Edits to an antibody Fv against a DWNN domain-containing protein

The starting design is an antibody Fv modelled against a DWNN domain-containing protein from Bilateria.

Target: MSCVHYKFSSKLNYDTVTFDGLHISLCDLKRQIMAREKLKAADCDLQITNAQTKEEYTDDNALIPKNSSVIVRRIPIGGVKATSKTYVIVQFCISC

Starting design: VH: EVQLVESGGGLVQPGGSLRLSCAASGFTYSNYRDNWVRQAPGKGLEWVGFIENSTFISTTEYSTSVKGRFTISRDNSKNTLYLQMNSLRAEDTAVYYCARNIDEDHRQFWGQGTLVTVSS VL: DIQMTQSPSSLSASVGDRVTITCRASSSVEDVHWYQQKPGKAPKLLIYDTSNLQSGVPSRFSGSGSGTDYTLTISSLQPEDFATYYCQQWDIDKLTFGQGTKLEIK

This is the structural model for those sequences.
């Protein structure tokens, strides 16, 4: 079992996502974090940053090596209350 | 009793250097973030930087106003946080606080502050 | 870096008044924290994660907001509440304070 460690930027403690293989895709990492944190793709997206390099992962197909530590930031969908659906954004996060 | 005590402030000329210390006592937590926050006379709070240790990684970050000039370090054997300030400028004149964030409940502890004056 | 802008910059109010202070972020943030500072003292955390009262903070203090707009409310102002108030955010690994709101007795 391989793992990636994550925390939200305002927290001090890391939590862990586990997976098989040497890498996890950004899309799968986001999906697993949302599931563990009980966040809904309709309400937010996640910004994922490498904790060591401070560089943001922006490609949903980017591969994140096992044992990486990342900082997670929630991004409200569209910066607006979810009274209107943004199907492309929501489907993009879900369809990974 | 949990306590943070800053020391090392004083008068220094522009271009000079100074090292501030923050002695911590009464803490039993393994994960924490130690911040330096400054306040110029009559002005608001400005974050200077932090050093954070967790089980997996230790990181530092600095505000853009001090990056490259200031260095935050920690001596765990002395339970002491340091701020090394180089290339000091008049705008660095402030009371410097250390503050420690610990995990649960976002509990936060502040020192009393130490004054740094940068003047000719 | 995210800029935090507080309104108003200063405010005069009477004991018993309801007071609202606002904080606007230049881009969306996860949460905002609120601090109280009295002259000659270190700041004191009042509210963390937008709406959670720190231990020992009276229930007349409350916080709310999301995205870019956040508020601190004091429901019935007391003499000990005259102070300067700061909002703060943690974005990724950076912390930013608002410029402060000075609350004075009328």
């Amino acid at each position: 079992m391989s793992c990636v460690h994550y925390k939200f930027s305002s927290k001090l403690n890391y939590d862990t996502v586990t997976f098989d293989g040497l890498h996890i895709s950004l899309c799968d990492l986001k999906r697993q974090i949302m599931a563990r944190e009980k966040l809904k793709a309709a309400d937010c997206d996640l910004q994922i940053t490498n904790a060591q390099t401070k560089e943001e992962y922006t490609d949903d197909n980017a591969l994140i090596p096992k044992n990486s530590s990342v900082i997670v930031r929630r991004i409200p969908i569209g910066g607006v209350k979810a009274t209107s659906k943004t199907y492309v954004i929501v489907q993009f996060c879900i369809s990974c | 009793e949990v306590q943070l005590v800053e020391s090392g402030g004083g008068l220094v000329q522009p271009g000079g250097s100074l090292r501030l210390s923050c002695a911590a006592s009464g803490f039993t937590y393994s994960n924490y973030r130690d911040n330096w926050v400054r306040q110029a006379p009559g002005k608001g709070l400005e974050w200077v930087g932090f050093i954070e240790n967790s089980t997996f990684i230790s990181t530092t970050e600095y505000s853009t106003s001090v990056k490259g000039r200031f260095t935050i370090s920690r001596d765990n054997s002395k339970n002491t946080l340091y701020l090394q300030m180089n290339s000091l400028r008049a705008e660095d004149t402030a009371v410097y606080y250390c503050a420690r964030n610990i995990d649960e409940d976002h509990r936060q502890f502040w020192g009393q502050g130490t004054l740094v004056t940068v003047s000719s | 870096d995210i800029q935090m802008t507080q309104s108003p910059s200063s405010l005069s109010a009477s004991v018993g008044d309801r007071v609202t202070i606002t904080c606007r972020a230049s881009s969306s943030v996860e949460d905002v924290h609120w601090y109280q500072q009295k002259p000659g003292k270190a700041p004191k955390l009042l509210i963390y994660d937008t709406s959670n009262l720190q231990s020992g903070v009276p229930s007349r203090f409350s916080g709310s907001g999301s995205g870019t707009d956040y508020t601190l409310t004091i429901s019935s102002l007391q003499p000990e509440d005259f102070a300067t108030y700061y909002c703060q955010q943690w974005d990724i690994d950076k912390l930013t304070f608002g410029q402060g709101t000075k609350l004075e007795i009328k």

Binder residues are marked HC (heavy chain) or LC (light chain), and unmarked residues are the target's. Numbering is sequential along each chain. All structures and binding effects here are computed, not measured.

The HC covers the target's Ser9–Tyr14 loop and neighbouring strands, with salt bridges from HC Glu52 to Lys7 and HC Glu61 to Lys54. LC Glu30, Asp31 and Asp91 pair with the strand residues Arg73 and Arg74. Each variant is built on and compared with the reference, the best design so far.

(1) Methionine goes in place of HC Glu104 (CDR-H3), which has no steady contact, and valine in place of LC Glu30 (CDR-L1), which packs against Arg73 and Arg74 and forms a salt bridge and hydrogen bond with the latter. Predicted affinity goes down. The variant cannot be placed reliably, but losing the charge pair is a plausible cause.

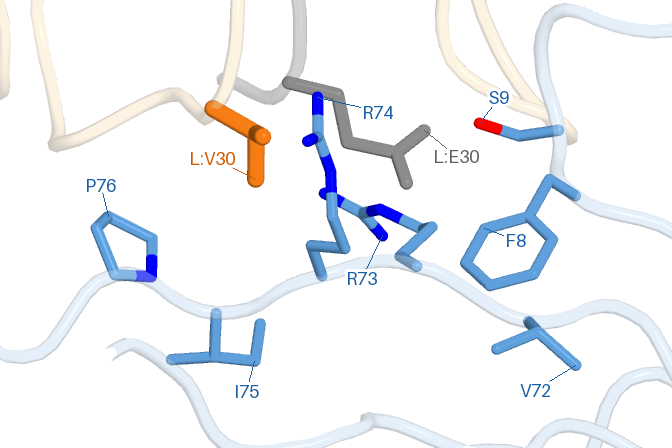
Valine in place of LC Glu30 near Arg73 and Arg74, with the old side chain gray, the new one orange and target residues blue. These views use one predicted model apiece and draw its polar contacts as dashes; the description keeps to bonds found in a majority of the models.

(2) Leucine goes in place of HC Ile57 (CDR-H2), which rests on Ala51 and Gln52, and glutamate in place of HC Ile102 (CDR-H3), which grazes Leu12. The binder is predicted to perform much like the reference, which stays. HC Leu57 keeps only Gln52, and HC Glu102 brushes Asn13. New contacts elsewhere with Tyr14 and Ser10 may offset the lost packing.

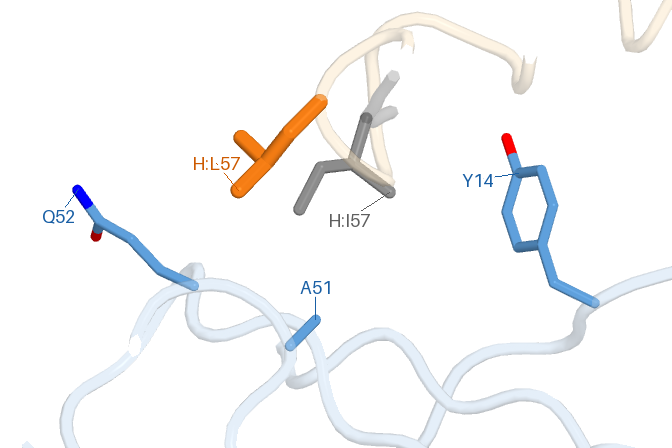
Leucine in place of HC Ile57, with Tyr14, Ala51 and Gln52.

(3) Tryptophan goes in place of HC Arg33 (CDR-H1), which hydrogen-bonds to the Ser9 backbone near the like-charged Lys7, and valine in place of HC Ile102, beside Leu12. This variant should bind less avidly than the reference. Its pose is uncertain, though a rigid indole may fit poorly where flexible arginine reaches the backbone.

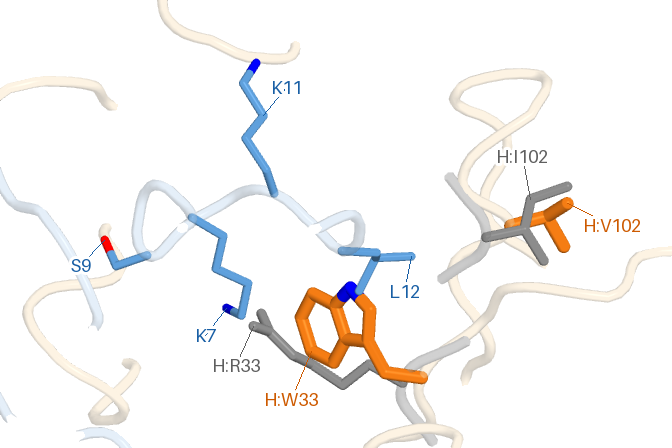
Tryptophan in place of HC Arg33 and valine in place of HC Ile102, overlaid on the reference pose with Lys7, Ser9, Lys11 and Leu12.

(4) Tryptophan goes in place of HC Phe56 (CDR-H2), which lies against His5 and Tyr14, and tyrosine in place of LC Ser28 (CDR-L1), whose backbone hydrogen-bonds to Arg73. Predicted affinity goes up, and the variant becomes the reference. Both positions keep their partners, while LC Tyr28 adds packing on Pro76 and Lys81. Either larger ring could help by burying more surface.

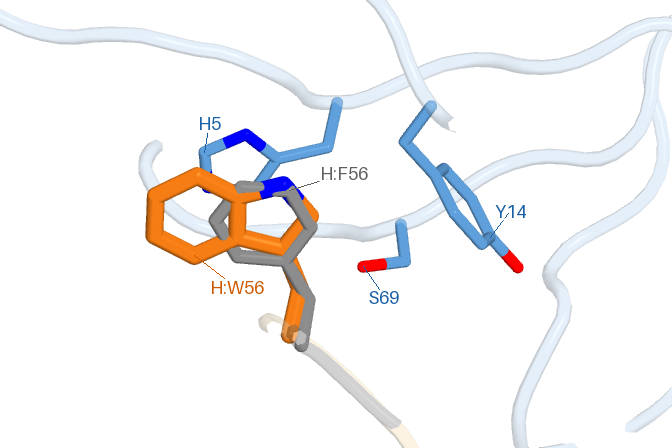
Tryptophan in place of HC Phe56, with His5, Tyr14 and Ser69.

(5) Proline goes in place of HC Trp56, on His5 and Tyr14, and aspartate in place of HC Glu104, which lacks a steady partner. The binder is predicted to outperform the reference and replaces it. HC Pro56 retains both contacts and may stiffen its loop, while HC Asp104 meets Lys11, whose charge suits it. Elsewhere, LC Asp93 gains Lys54 and LC Ile92 leaves Ser9.

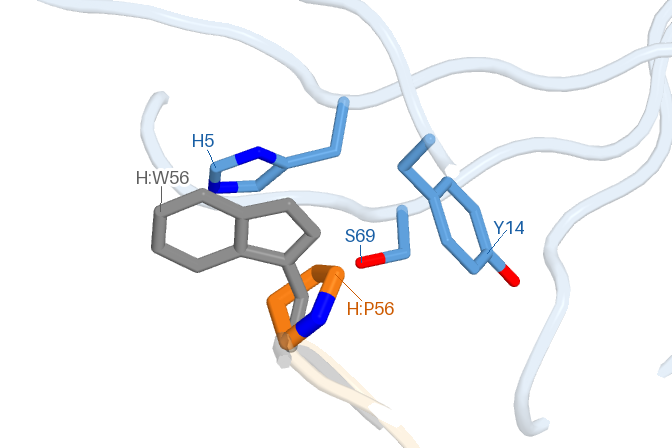
Proline in place of HC Trp56, with His5, Tyr14 and Ser69.

(6) Serine goes in place of LC His33 (CDR-L1), which skims Ser10, and glutamate in place of LC Asp93 (CDR-L3), which packs against Lys54. This variant should bind about as avidly as the reference, which is retained. Both contacts fade, suggesting that they matter little or that a new hydrogen bond from HC Asp104 to Asn13 compensates.

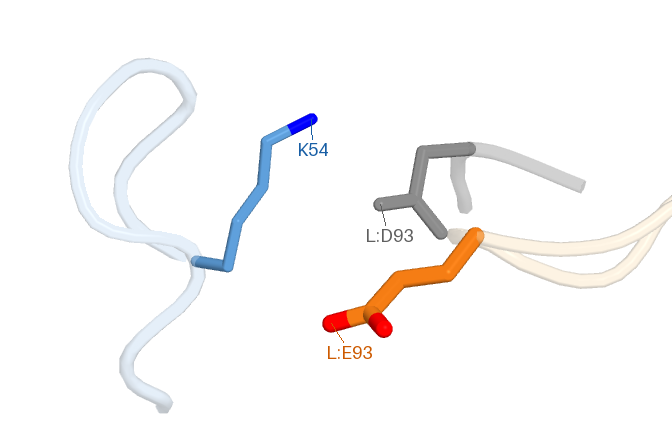
Glutamate in place of LC Asp93, with Lys54.

(7) CDR-H2 takes threonine in place of HC Ser54, leucine in place of HC Ile57 and valine in place of HC Thr59. The serine grazes Leu12, the isoleucine now lies against Tyr14, Ala51, Gln52 and Ser69, and the old threonine brushes Ala51 and Lys54. Predicted affinity rises, and all three edits carry forward. The contacts do not explain why, as they persist except that HC Leu57 leaves Tyr14.

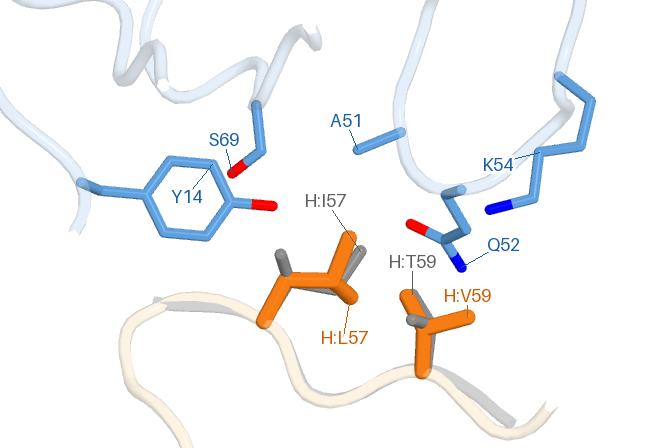
Leucine in place of HC Ile57 and valine in place of HC Thr59, with Tyr14, Ala51, Gln52, Lys54 and Ser69.

(8) Phenylalanine goes in place of HC Pro56, on His5 and Tyr14, and serine in place of LC Tyr28, which now packs on Arg73, Ile75 and Pro76 and hydrogen-bonds to Arg73 and Arg74. The binder is predicted to underperform the reference by a wide margin. No dependable pose emerges. Restoring these starting residues may sacrifice both loop rigidity and ring packing.

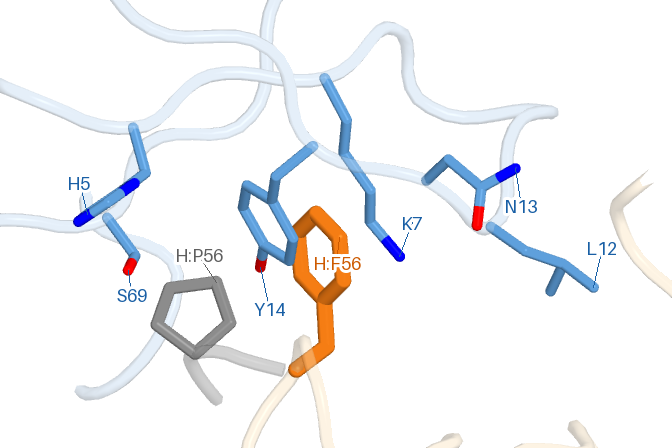
Phenylalanine in place of HC Pro56, overlaid on the reference pose with His5, Tyr14 and Ser69.

(9) Aspartate goes in place of HC Asn31 (CDR-H1), which hydrogen-bonds to Asn13, and serine in place of HC Asp103 (CDR-H3), which now just reaches Leu12. Glycine goes in place of LC Ile92 (CDR-L3), which rests on Ile71 and Arg73. This variant should bind far less avidly than the reference. The pose shifts, HC Asp31 misses Asn13, HC Ser103 only brushes it, and LC Asp91 loses its salt bridge to Arg73. Glycine offers Ile71 little to pack against and may loosen the loop.

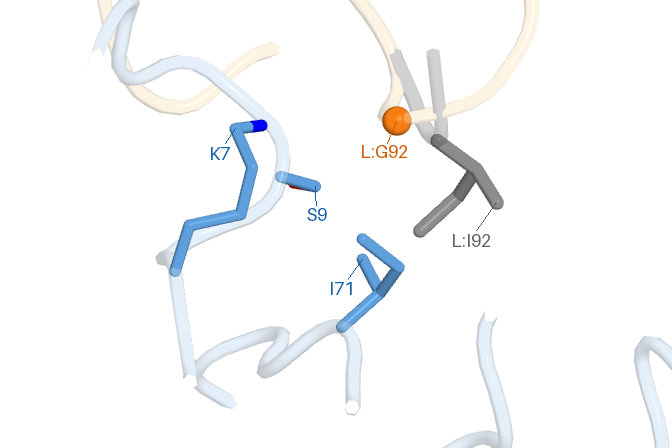
Glycine in place of LC Ile92, with the earlier binder overlaid on the variant's pose beside Lys7, Ser9 and Ile71.

(10) Glutamate goes in place of HC Asp104, which now packs on Lys11 and Asn13 and hydrogen-bonds to the Leu12 and Asn13 backbone. Serine goes in place of LC Tyr28, which lies along Arg73 to Pro76. Predicted affinity falls. LC Ser28 keeps only its backbone bond to Arg73, and HC Glu104 has no steady contact. Glutamate preserves the charge, so the loop probably needs aspartate's shorter reach.

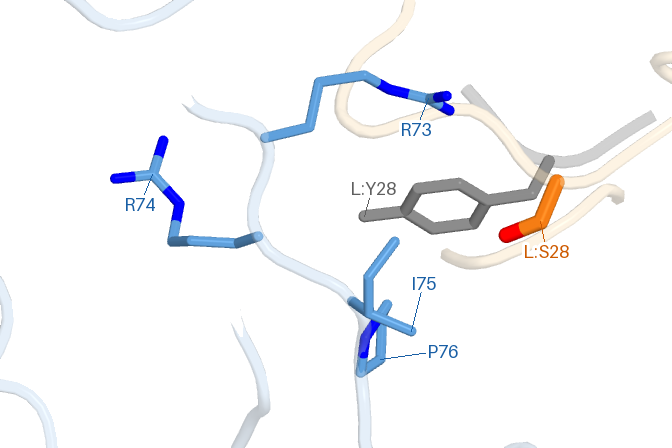
Serine in place of LC Tyr28, with Arg73, Arg74, Ile75 and Pro76.

(11) Leucine goes in place of HC Arg33, now against Leu12 and still near Lys7, and glutamate in place of HC Asp104, which holds the Lys11–Asn13 stretch. The binder is predicted to fall far short of the reference. In a different pose, HC Leu33 meets Tyr14 and HC Glu104 again finds no steady partner. Losing both holds on the loop probably outweighs any relief of repulsion with Lys7.

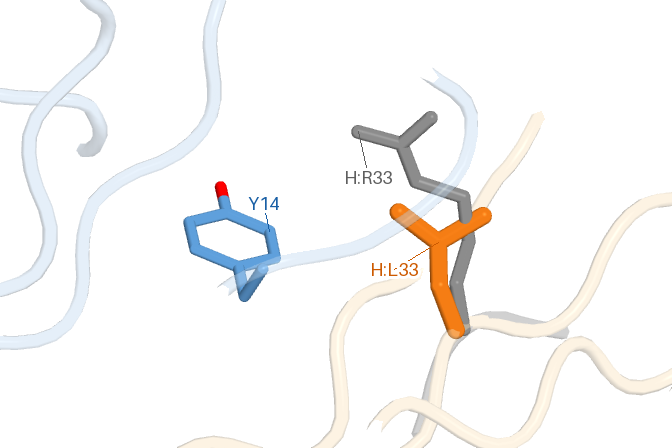
Leucine in place of HC Arg33, with the earlier binder overlaid on the variant's pose beside Tyr14.

(12) Arginine goes in place of HC Asn31 and tyrosine in place of HC Asp104, both hydrogen-bond partners of Asn13. Tyrosine also goes in place of LC Glu30, which pairs with Arg74. This variant should bind less avidly than the reference. It docks differently, with HC Arg31 at His5 and Ser69, HC Tyr104 at His5 and Thr16, and LC Tyr30 at Arg74 and Cys93. These contacts apparently cannot replace the original polar ones.

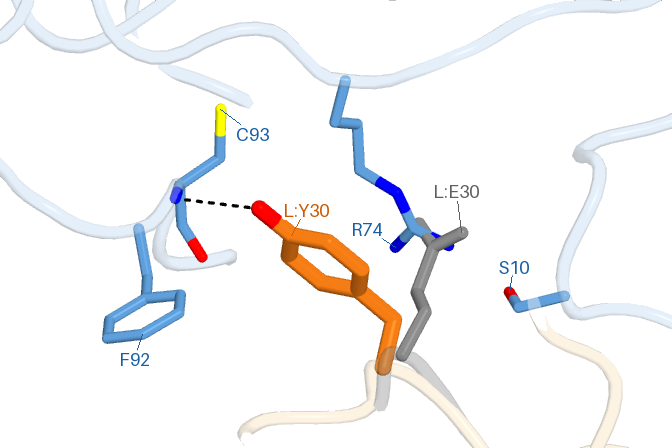
Tyrosine in place of LC Glu30, with the earlier binder overlaid on the variant's pose beside Ser10, Arg74, Phe92 and Cys93.

(13) Glycine goes in place of HC Asn101 (CDR-H3), which grazes Leu12, and glutamine in place of LC Glu30, the salt-bridge partner of Arg74. Predicted affinity drops sharply. HC Gly101 still skims Leu12, and LC Gln30 hydrogen-bonds to Arg74 but cannot form the salt bridge. LC Asp93 also loses one with Lys54. The missing charge is a likely cause, although glycine may also loosen CDR-H3.

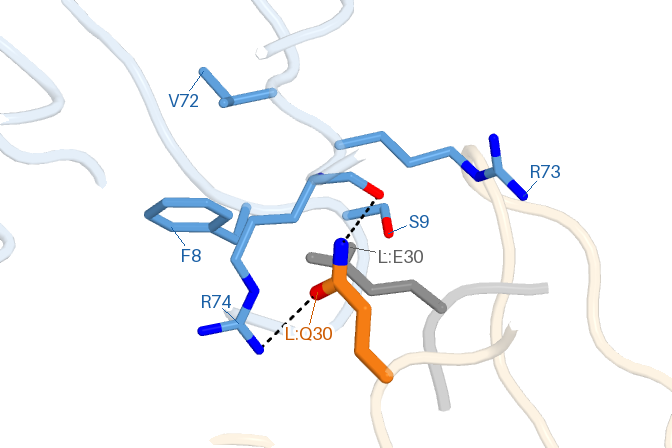
Glutamine in place of LC Glu30, with Val72, Arg73 and Arg74.

(14) Valine goes in place of HC Ile102, which brushes Leu12. Glutamate goes in place of both HC Gln108 (CDR-H3) and LC Lys94 (CDR-L3), neither in steady contact. The binder is predicted to outperform the reference and succeeds it. The edited residues gain no contacts, but HC Arg33 and HC Asp104 add hydrogen bonds to Ser10 and Asn13, while LC Asp93 loses its Lys54 salt bridge. Extra negative charge may suit this basic surface at long range.

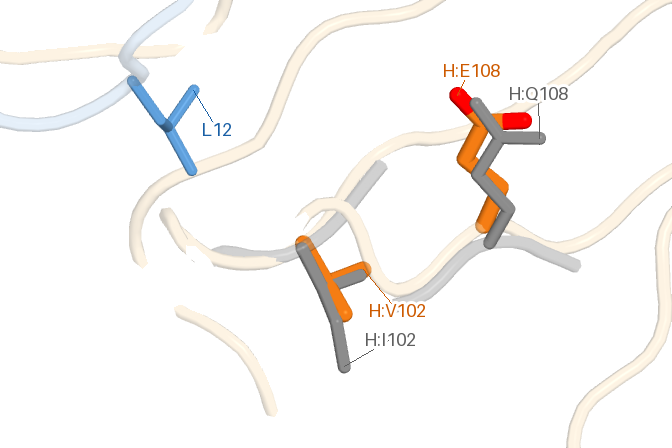
Valine in place of HC Ile102 and glutamate in place of HC Gln108, with Leu12.

(15) Phenylalanine goes in place of both HC Pro56, on His5 and Tyr14, and LC Asp91 (CDR-L3), which pairs with Arg73. Glutamate goes in place of HC Asp104, which is hydrogen-bonded along Lys11–Asn13. This variant should bind much less avidly than the reference. In a shifted pose, HC Phe56 spreads onto Tyr6, Lys7, Ala51, Ser69 and Ile71, but LC Phe91 merely packs on Arg73 and HC Glu104 only grazes Asn13. HC Asn31 and HC Arg33 lose their hydrogen bonds to the loop. Broader packing seems a poor exchange for these polar contacts.

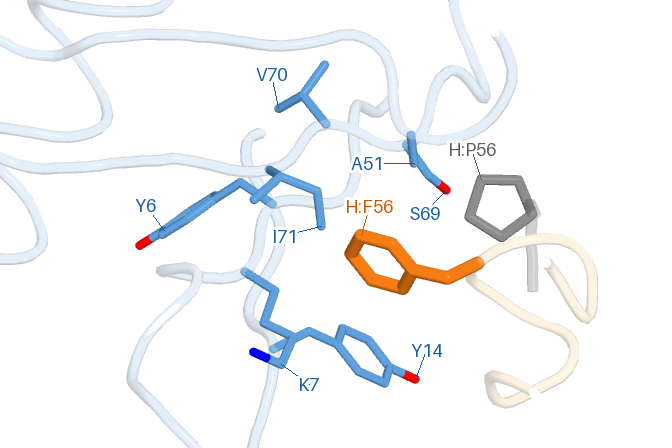
Phenylalanine in place of HC Pro56, with the earlier binder overlaid on the variant's pose beside Tyr6, Lys7, Tyr14, Ala51, Ser69 and Ile71.

Variant 14 is the best overall, with a confidently modelled interface and predicted binding far stronger than at the start. It carries the edits of variants 4, 5, 7 and 14, with proline superseding tryptophan at HC 56.

Final design: VH: EVQLVESGGGLVQPGGSLRLSCAASGFTYSNYRDNWVRQAPGKGLEWVGFIENTTPLSVTEYSTSVKGRFTISRDNSKNTLYLQMNSLRAEDTAVYYCARNVDDDHREFWGQGTLVTVSS VL: DIQMTQSPSSLSASVGDRVTITCRASSYVEDVHWYQQKPGKAPKLLIYDTSNLQSGVPSRFSGSGSGTDYTLTISSLQPEDFATYYCQQWDIDELTFGQGTKLEIK

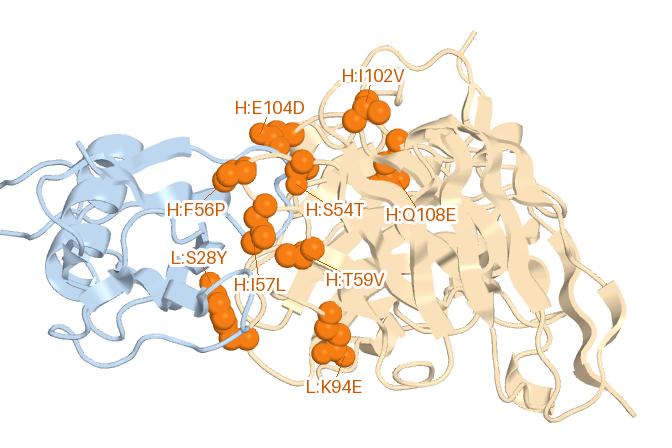
The final complex, with the target pale blue, the binder pale orange and side chains that differ from the start as orange spheres.

Because edits always come in groups, the value of any single position is an inference. The predictions favor acidic partners for the target's basic residues: LC Glu30 and Asp31 for Arg74, LC Asp91 for Arg73, LC Asp49 for Lys11, HC Glu52 for Lys7 and HC Glu61 for Lys54. At the Ser10–Asn13 stretch, they favor hydrogen bonds from HC Asn31, HC Arg33 and a short acid, HC Asp104. For packing, they favor an aromatic ring at LC 28 along Ile75 and Pro76, compact proline at HC 56 against His5 and Tyr14, and aliphatic side chains at HC 57 and LC 92 against Ala51 and Ile71. They disfavor neutralizing LC Glu30 or Asp91, lengthening HC Asp104, making HC 33 hydrophobic and introducing glycine at HC 101 or LC 92.